# Tuning a minibinder against a DUF2958 domain-containing protein

Our starting design is a helical minibinder of 76 residues, which lays its first and third helices against the target, a DUF2958 domain-containing protein. Every structure and binding effect here is computed, and none is measured at the bench.

Target sequence: MPVRDIFPNGVRQSLPPLHSQEGLSDPIVHLKFFTRDADWSWYVTEGSPKGDDFVFFGFVVGLEEEWGHFSLSELTEARGPSGFPIERDLHFKPDRFSRVMAEHRLNAQLEE

Starting binder: MTRKEILKMKAEQVLREFKRAAEAAPIPDINAAFEKHLGKIKAVGLTPEKVEKYKARMQIGLPLIRIRAEPRAAAQ

This is the structural model for those sequences.
Amino acid sequence: MPVRDIFPNGVRQSLPPLHSQEGLSDPIVHLKFFTRDADWSWYVTEGSPKGDDFVFFGFVVGLEEEWGHFSLSELTEARGPSGFPIERDLHFKPDRFSRVMAEHRLNAQLEE
Amino acid sequence: MTRKEILKMKAEQVLREFKRAAEAAPIPDINAAFEKHLGKIKAVGLTPEKVEKYKARMQIGLPLIRIRAEPRAAAQ
């Protein structure tokens, strides 16, 4: 399978800049990145360029659940235990964080 | 609370402990933190299938922690 660009220009242009949703209790999640082989998800609300890189802000479900910053270079370099790259969920539609997390938790319960 | 829920809670606490230990460790010691906490996961009482799922979550955490811990030269 050819390597896909997980953050093409069209998607980049749709993302609000860092801090733009900082005051909101239920921000819009615009993007989702995920691992197919390690149960990690990144729910992105904002992002901005930083030098030759790009910095995201979002809610990360991995070793624990936490809000934080992460870079495009970190996402593109990481590989799961079976060698799969981090991918962008192409079916994800922007929605409020509360609804996104309700669906995330339902899907996690169904996979138990 | 069911037994299944209790075991999940215990496993998730081990993952949080691993994250804290690995983030605080010098780069040479990150693998030792991984092995120690994988041992704790194996001791929780989970099925072998669930142990492998938690191991996979820990395994992707290693490269992300190492990437963040790697010094970035200002001259880049």

On binder helix 1, L15, F18 and K19 gather around target L63. Positive side chains on that helix meet the target's glutamates: K19 forms salt bridges with E64 and E66, R20 with E64, and K8 with E112.

On binder helix 3, I60 and L64 lie against target W40, while R57 hydrogen-bonds to target W40 and G62. Binder A56 touches target A38 and P81, and binder I67 reaches target E74.

Each trial makes one or more swaps in the binder and is compared with the running best, initially this design.

## 1. L15→V

Should we expect L15→V to leave binding intact, or change it?

Prediction: Leave it essentially intact.

Valine is a carbon shorter than leucine, yet from this helix 1 site it still reaches target L63, so the smaller hydrophobic group seems sufficient. Elsewhere, binder R57 trades its contact with target D39 for a hydrogen bond to the backbone of target L63. The running best keeps leucine.

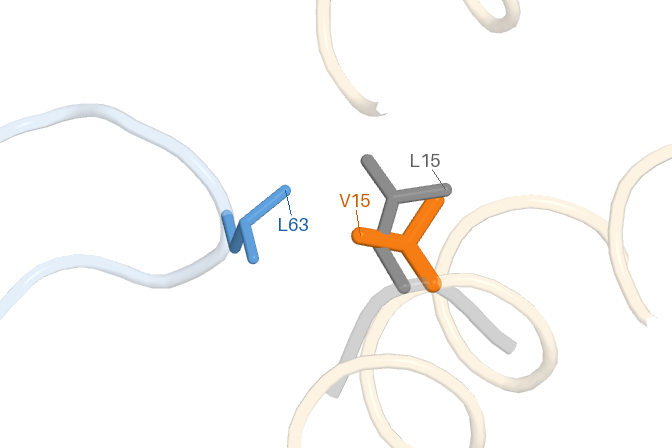
L15→V beside target L63, with the old side chain in gray, the new one in orange and the target in blue. Dashes in these pictures mark polar contacts in a single prediction; a bond that most other predictions lack is treated as absent in the text.

## 2. R16→Y

True or false: R16→Y weakens the binder's hold on the target.

Prediction: True, it becomes weaker.

Arginine and tyrosine both rest against target E64 from helix 1, so the contacts alone do not explain the loss. Perhaps a positive charge helps near this acidic loop even without a salt bridge. R16 stays.

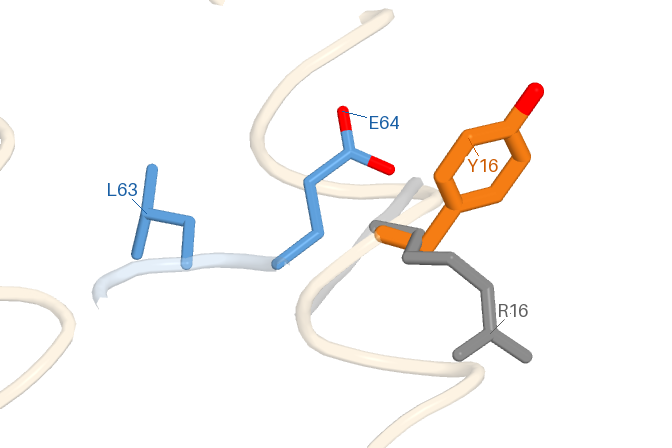
R16→Y with target L63 and E64.

## 3. K19→R + I60→D

If the binder carried K19→R + I60→D, would it hold the target more firmly?

Prediction: No, far less firmly.

No reliable bound arrangement emerges, so we can only reason from the old contacts. Arginine preserves the charge that binder K19 offers target E64 and E66. Aspartate, however, puts a charge where binder I60 fits against target T35, A38 and W40. That looks the likelier culprit, though the pair cannot prove it. Neither swap is kept.

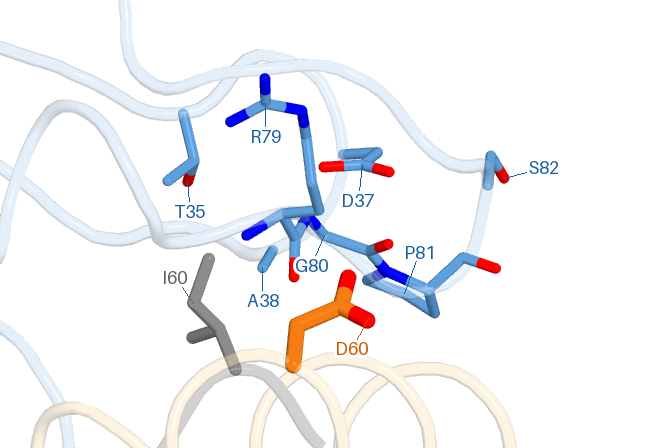
I60→D, with the variant laid onto the earlier pose, near target T35, D37, A38 and R79 through S82.

## 4. K19→F + R72→H

K19→F + R72→H: keep or toss, as far as binding goes?

Prediction: Toss; binding worsens greatly.

Again the binder cannot be placed with confidence. Phenylalanine can form neither salt bridges nor ordinary side-chain hydrogen bonds with target E64 and E66. Binder R72, on helix 3, has no lasting target contact to lose, which points suspicion at position 19 without settling the matter.

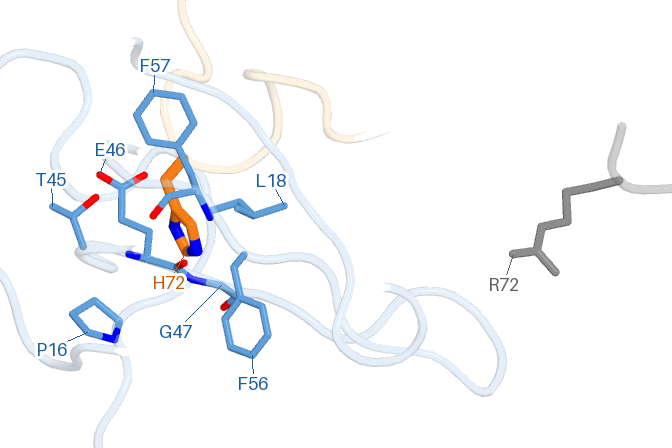
R72→H, with the variant laid onto the earlier pose, and target residues including P16, L18, E46 and F56.

## 5. K19→Q

Should we consider K19→Q a downgrade from the running best?

Prediction: Yes, a downgrade.

Now position 19 changes alone. Glutamine still touches target L63 and E64, but neutral hydrogen bonds replace the salt bridges to target E64 and E66. Binder E23 also ends up near the like-charged target E66. Lysine plausibly both attracts this acidic patch and offsets the binder's own nearby acid, and it stays.

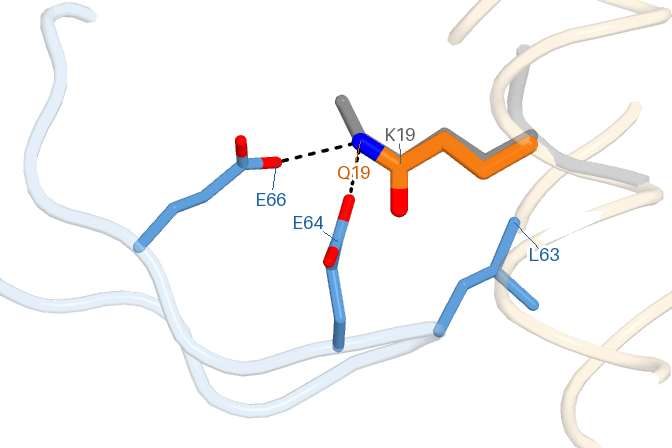
K19→Q facing target L63, E64 and E66.

## 6. R57→E

What's the binding verdict on R57→E?

Prediction: Unfavorable, with much weaker binding.

Binder R57, on helix 3, lies along target D39, hydrogen-bonds to the backbone of target G62, and uses its own backbone to bond with target W40. The glutamate variant has no trustworthy placement. Repulsion from target D39 is a reasonable guess, and the swap is dropped.

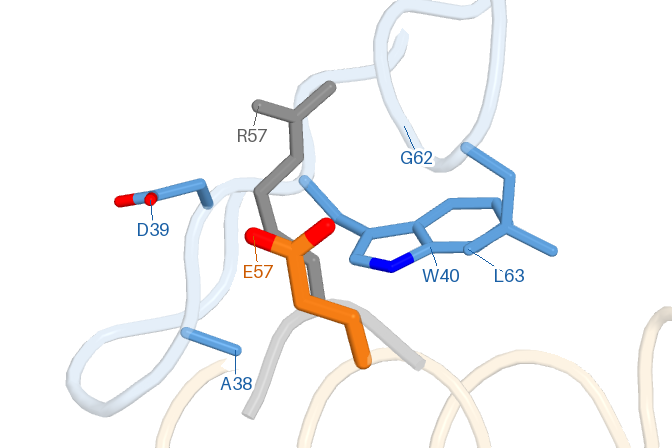
R57→E amid target A38, D39, W40, G62 and L63.

## 7. R57→M

Should we expect R57→M to change binding, or leave it alone?

Prediction: Change it, for the worse.

Methionine preserves the contact with target D39 and the backbone bond to target W40, but gives up the charge and the bond to target G62. A new salt bridge from binder K53 to target D39 apparently falls short of compensating. The starting design remains the running best.

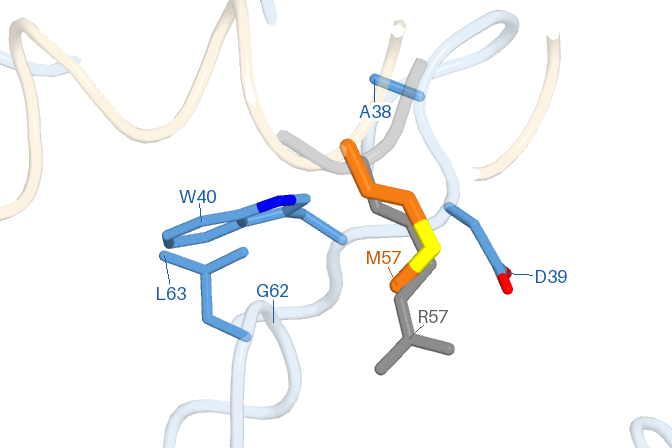
R57→M with target D39, W40, G62 and their neighbours.

## 8. I30→M

True or false: I30→M makes this a weaker binder.

Prediction: False, it becomes a stronger one.

Position 30 sits on helix 2, and neither the branched isoleucine nor the more flexible methionine stays in touch with the target. The contacts leave this gain unexplained. M30 is carried into the new running best.

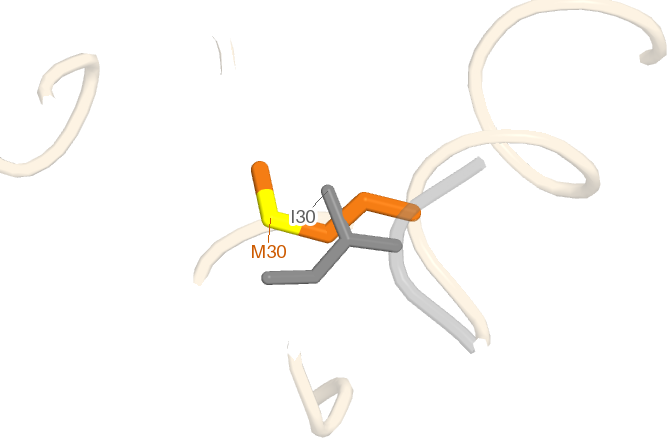
I30→M, with no target residue near enough to draw.

## 9. P71→R

With P71→R, would the binder grip the target more firmly?

Prediction: Yes, far more firmly.

Proline, late in helix 3, makes no persistent target contact. Arginine reaches out to form a salt bridge with target D53 and hydrogen bonds with target S71 and S73. The binder also shifts: its I60 meets target G80, its I67 meets target E77, and its R68 bonds to the backbone of target H69.

The gain may come from extending the interface, from removing a proline that disfavors a helix, or from both. R71 joins the running best.

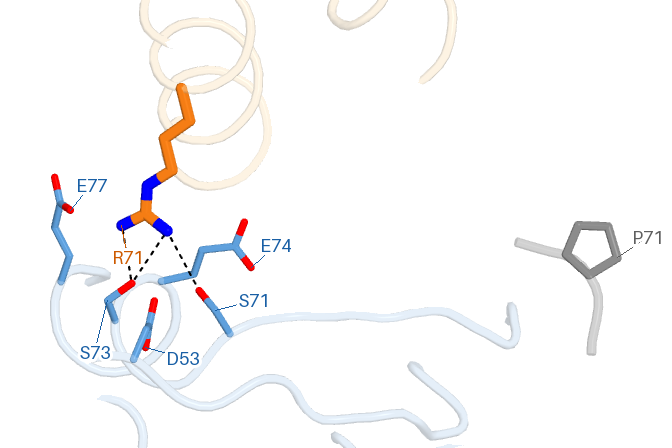
P71→R, with the old binder laid onto the new pose, near target D53, S71, S73, E74 and E77.

## 10. F18→A

Do we keep or toss F18→A?

Prediction: Toss; binding falls sharply.

The phenylalanine ring on helix 1 covers target L63, which alanine is too short to reach. Binder F34 picks up a contact with that leucine, and helix 3 adjusts its contacts, without rescuing the design. Covering target L63 with a large hydrophobic group from position 18 appears to matter a great deal.

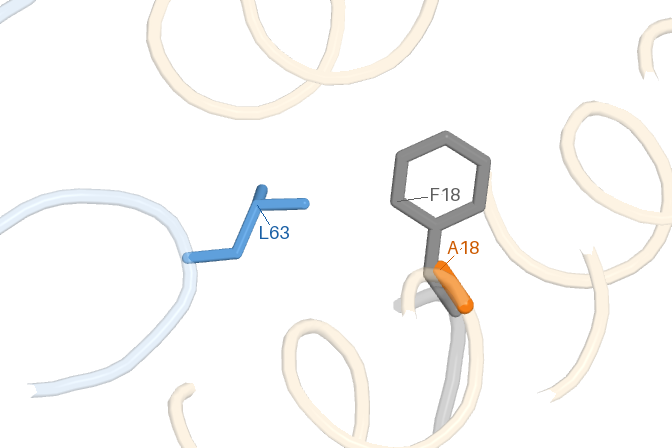
F18→A opposite target L63.

## 11. R57→E

With M30 and R71 in the binder, does R57→E count as a downgrade?

Prediction: Yes, a downgrade, though milder than before.

This time there is a bound model to inspect. Glutamate hydrogen-bonds to target W40 and the backbone of target D39, and binder K53 pairs with that aspartate. But the bond to target G62 disappears, and the new negative charge sits close to target D39. These costs seem to outweigh the gains, and R57 stays.

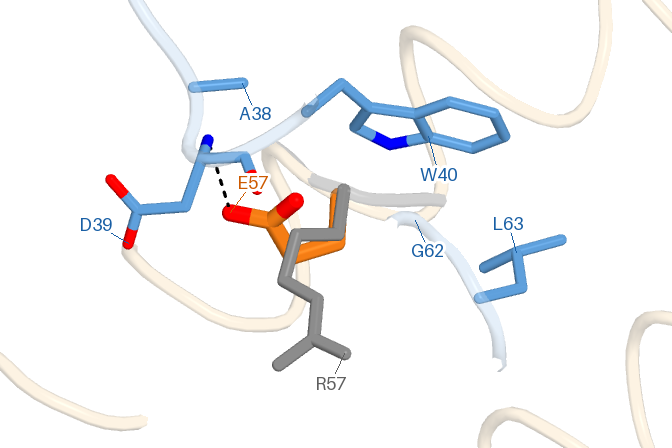
R57→E alongside target A38, D39, W40, G62 and L63.

## 12. K53→R + P63→A

What's the verdict on K53→R + P63→A?

Prediction: Favorable, with stronger binding.

Both sites lie on helix 3. Binder K53 only grazes target D39, whereas arginine forms salt bridges with target D39 and E111. Binder position 63 has no regular target contact either way, though alanine suits a helix better than proline. Binder I67 and R71 also settle against target A78 and S73, respectively. We cannot divide the credit, and both swaps enter the running best.

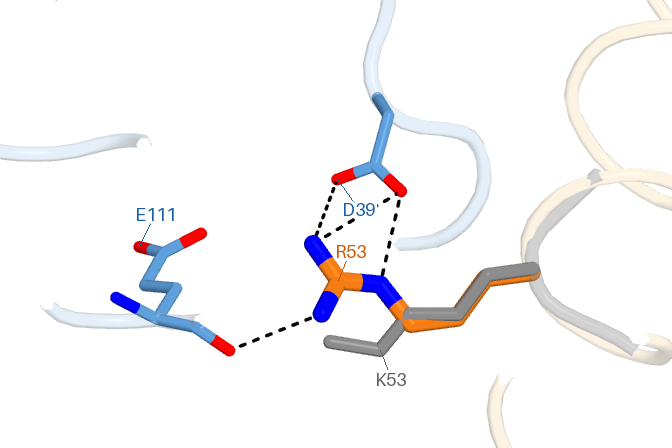
K53→R with target D39 and E111.

## 13. I60→M

Would you expect I60→M to preserve binding, or alter it?

Prediction: Preserve it, more or less.

Methionine retains the contacts with target T35, A38 and W40, and exchanges target G80 for R79 and I86. Other contacts come and go around it. This hydrophobic site seems to accept more than one shape, but with no clear gain, the running best keeps I60.

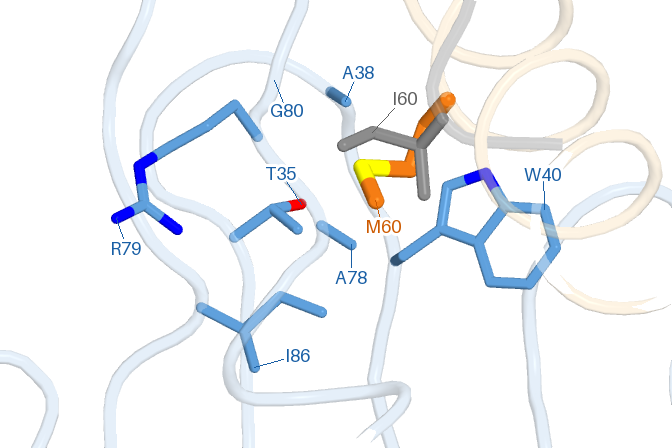
I60→M among target T35, A38, W40, R79, G80 and I86.

## 14. R53→I + L64→E

True or false: R53→I + L64→E weakens binding.

Prediction: True, and by a wide margin.

Isoleucine forfeits the salt bridges to target D39 and E111. Further along helix 3, glutamate loses the leucine's snug fit with target W40, E74 and A78, and instead brings its negative charge close to that of E74. Either change could hurt, and neither is carried forward.

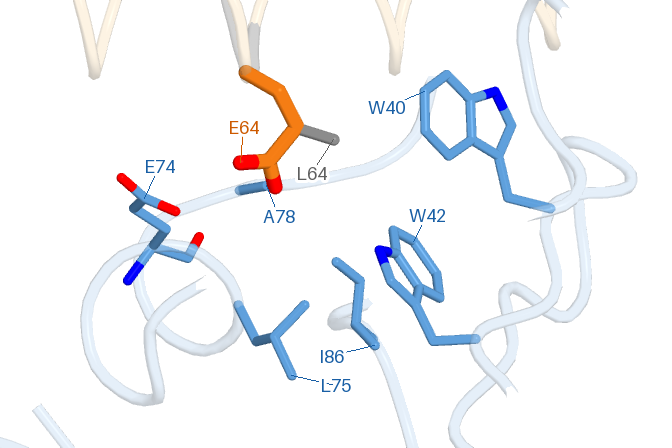
L64→E near target W40, W42, E74, L75, A78 and I86.

## 15. R57→M

If the present running best took R57→M, would it hold on more firmly?

Prediction: No, about as firmly as before.

As in trial 7, methionine keeps the contact with target D39 and the backbone bond to target W40, while losing the bond to target G62. Yet the earlier penalty is gone. Perhaps the interface, now including binder R53 and R71, depends less on this arginine. The running best retains R57.

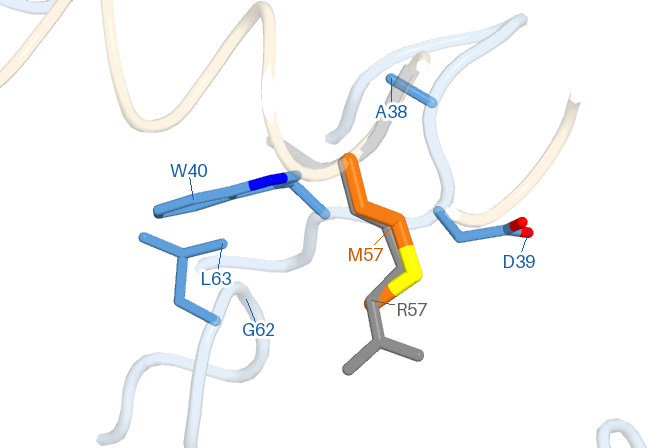
R57→M beside target A38, D39, W40, G62 and L63.

## 16. K19→Y + L64→I

K19→Y + L64→I: keep or toss?

Prediction: Either; binding hardly moves.

Tyrosine gives up lysine's salt bridges but lies against target L63, E64 and E66, hydrogen-bonding to the last. Broad contact plus a hydroxyl may supply what glutamine and phenylalanine each offer only in part. Binder I64 keeps target W40 while letting go of target E74 and A78. The swaps could each be neutral or could cancel out, and the running best is unchanged.

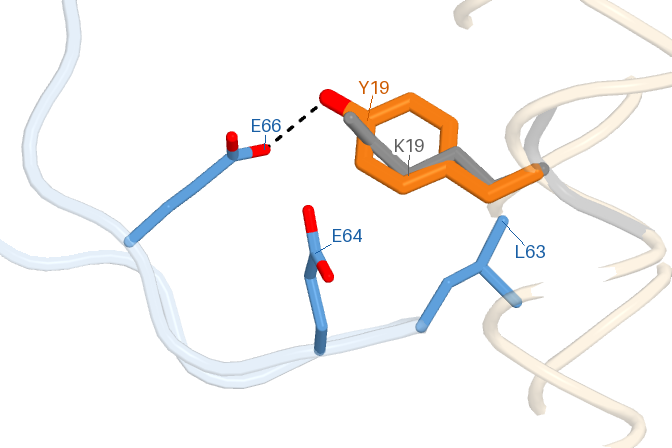
K19→Y with target L63, E64 and E66.

## 17. I65→L

Is I65→L a step down from the running best?

Prediction: No, essentially a lateral move.

From helix 3, isoleucine and leucine alike merely brush target L63, so exchanging these similar side chains probably alters little. Binder R71 loses some contact with target S73 at no evident cost. I65 stays.

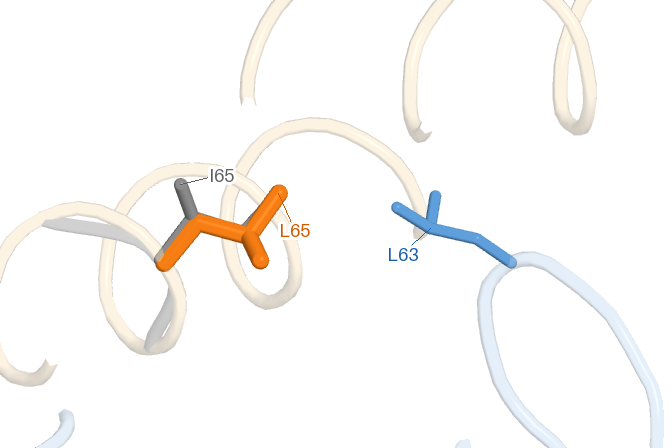
I65→L near target L63.

## What this target wants from a binder

The overall best design comes from trial 12 and carries I30→M + K53→R + P63→A + P71→R. It is predicted to bind far better than the start, with a confidently modelled interface.

Final binder: MTRKEILKMKAEQVLREFKRAAEAAPIPDMNAAFEKHLGKIKAVGLTPEKVERYKARMQIGLALIRIRAERRAAAQ

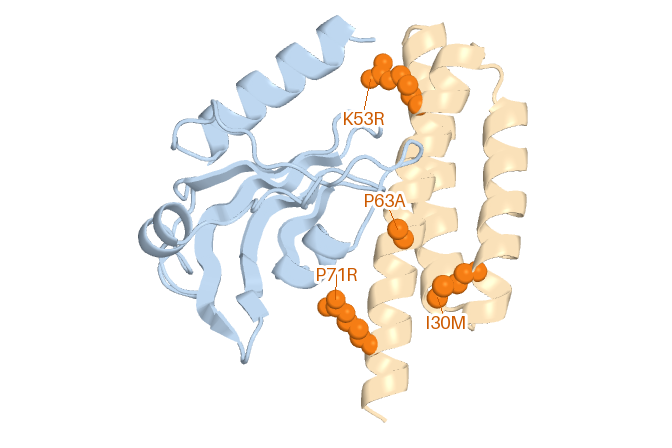
The whole final complex, with the target pale blue, the binder pale orange and the side chains that differ from the start as orange spheres.

The predictions favor hydrophobic cover for target L63 and W40. That means a large side chain such as phenylalanine at binder position 18, and nonpolar ones at 60 and 64. There is some latitude in shape, with valine tolerated at 15 and methionine at 60.

Around these patches, they favor positive side chains facing the target's acids. Binder R16 and K19 face target E64, binder R53 pairs with target D39 and E111, and binder R57 lies by target D39, although methionine serves about as well there in the final design. Binder R71 brings the largest predicted gain; its partner changes from target D53 to E77 in the final model, so the exact pairing is uncertain. Away from direct contact, the predictions favor binder M30 for unclear reasons, and possibly fewer prolines in helix 3.

They argue against shrinking binder F18 to alanine, and against tyrosine at 16, glutamine at 19 or glutamate at 57. Acids at binder positions 60 and 64 also look worth avoiding, though that evidence comes only from paired swaps.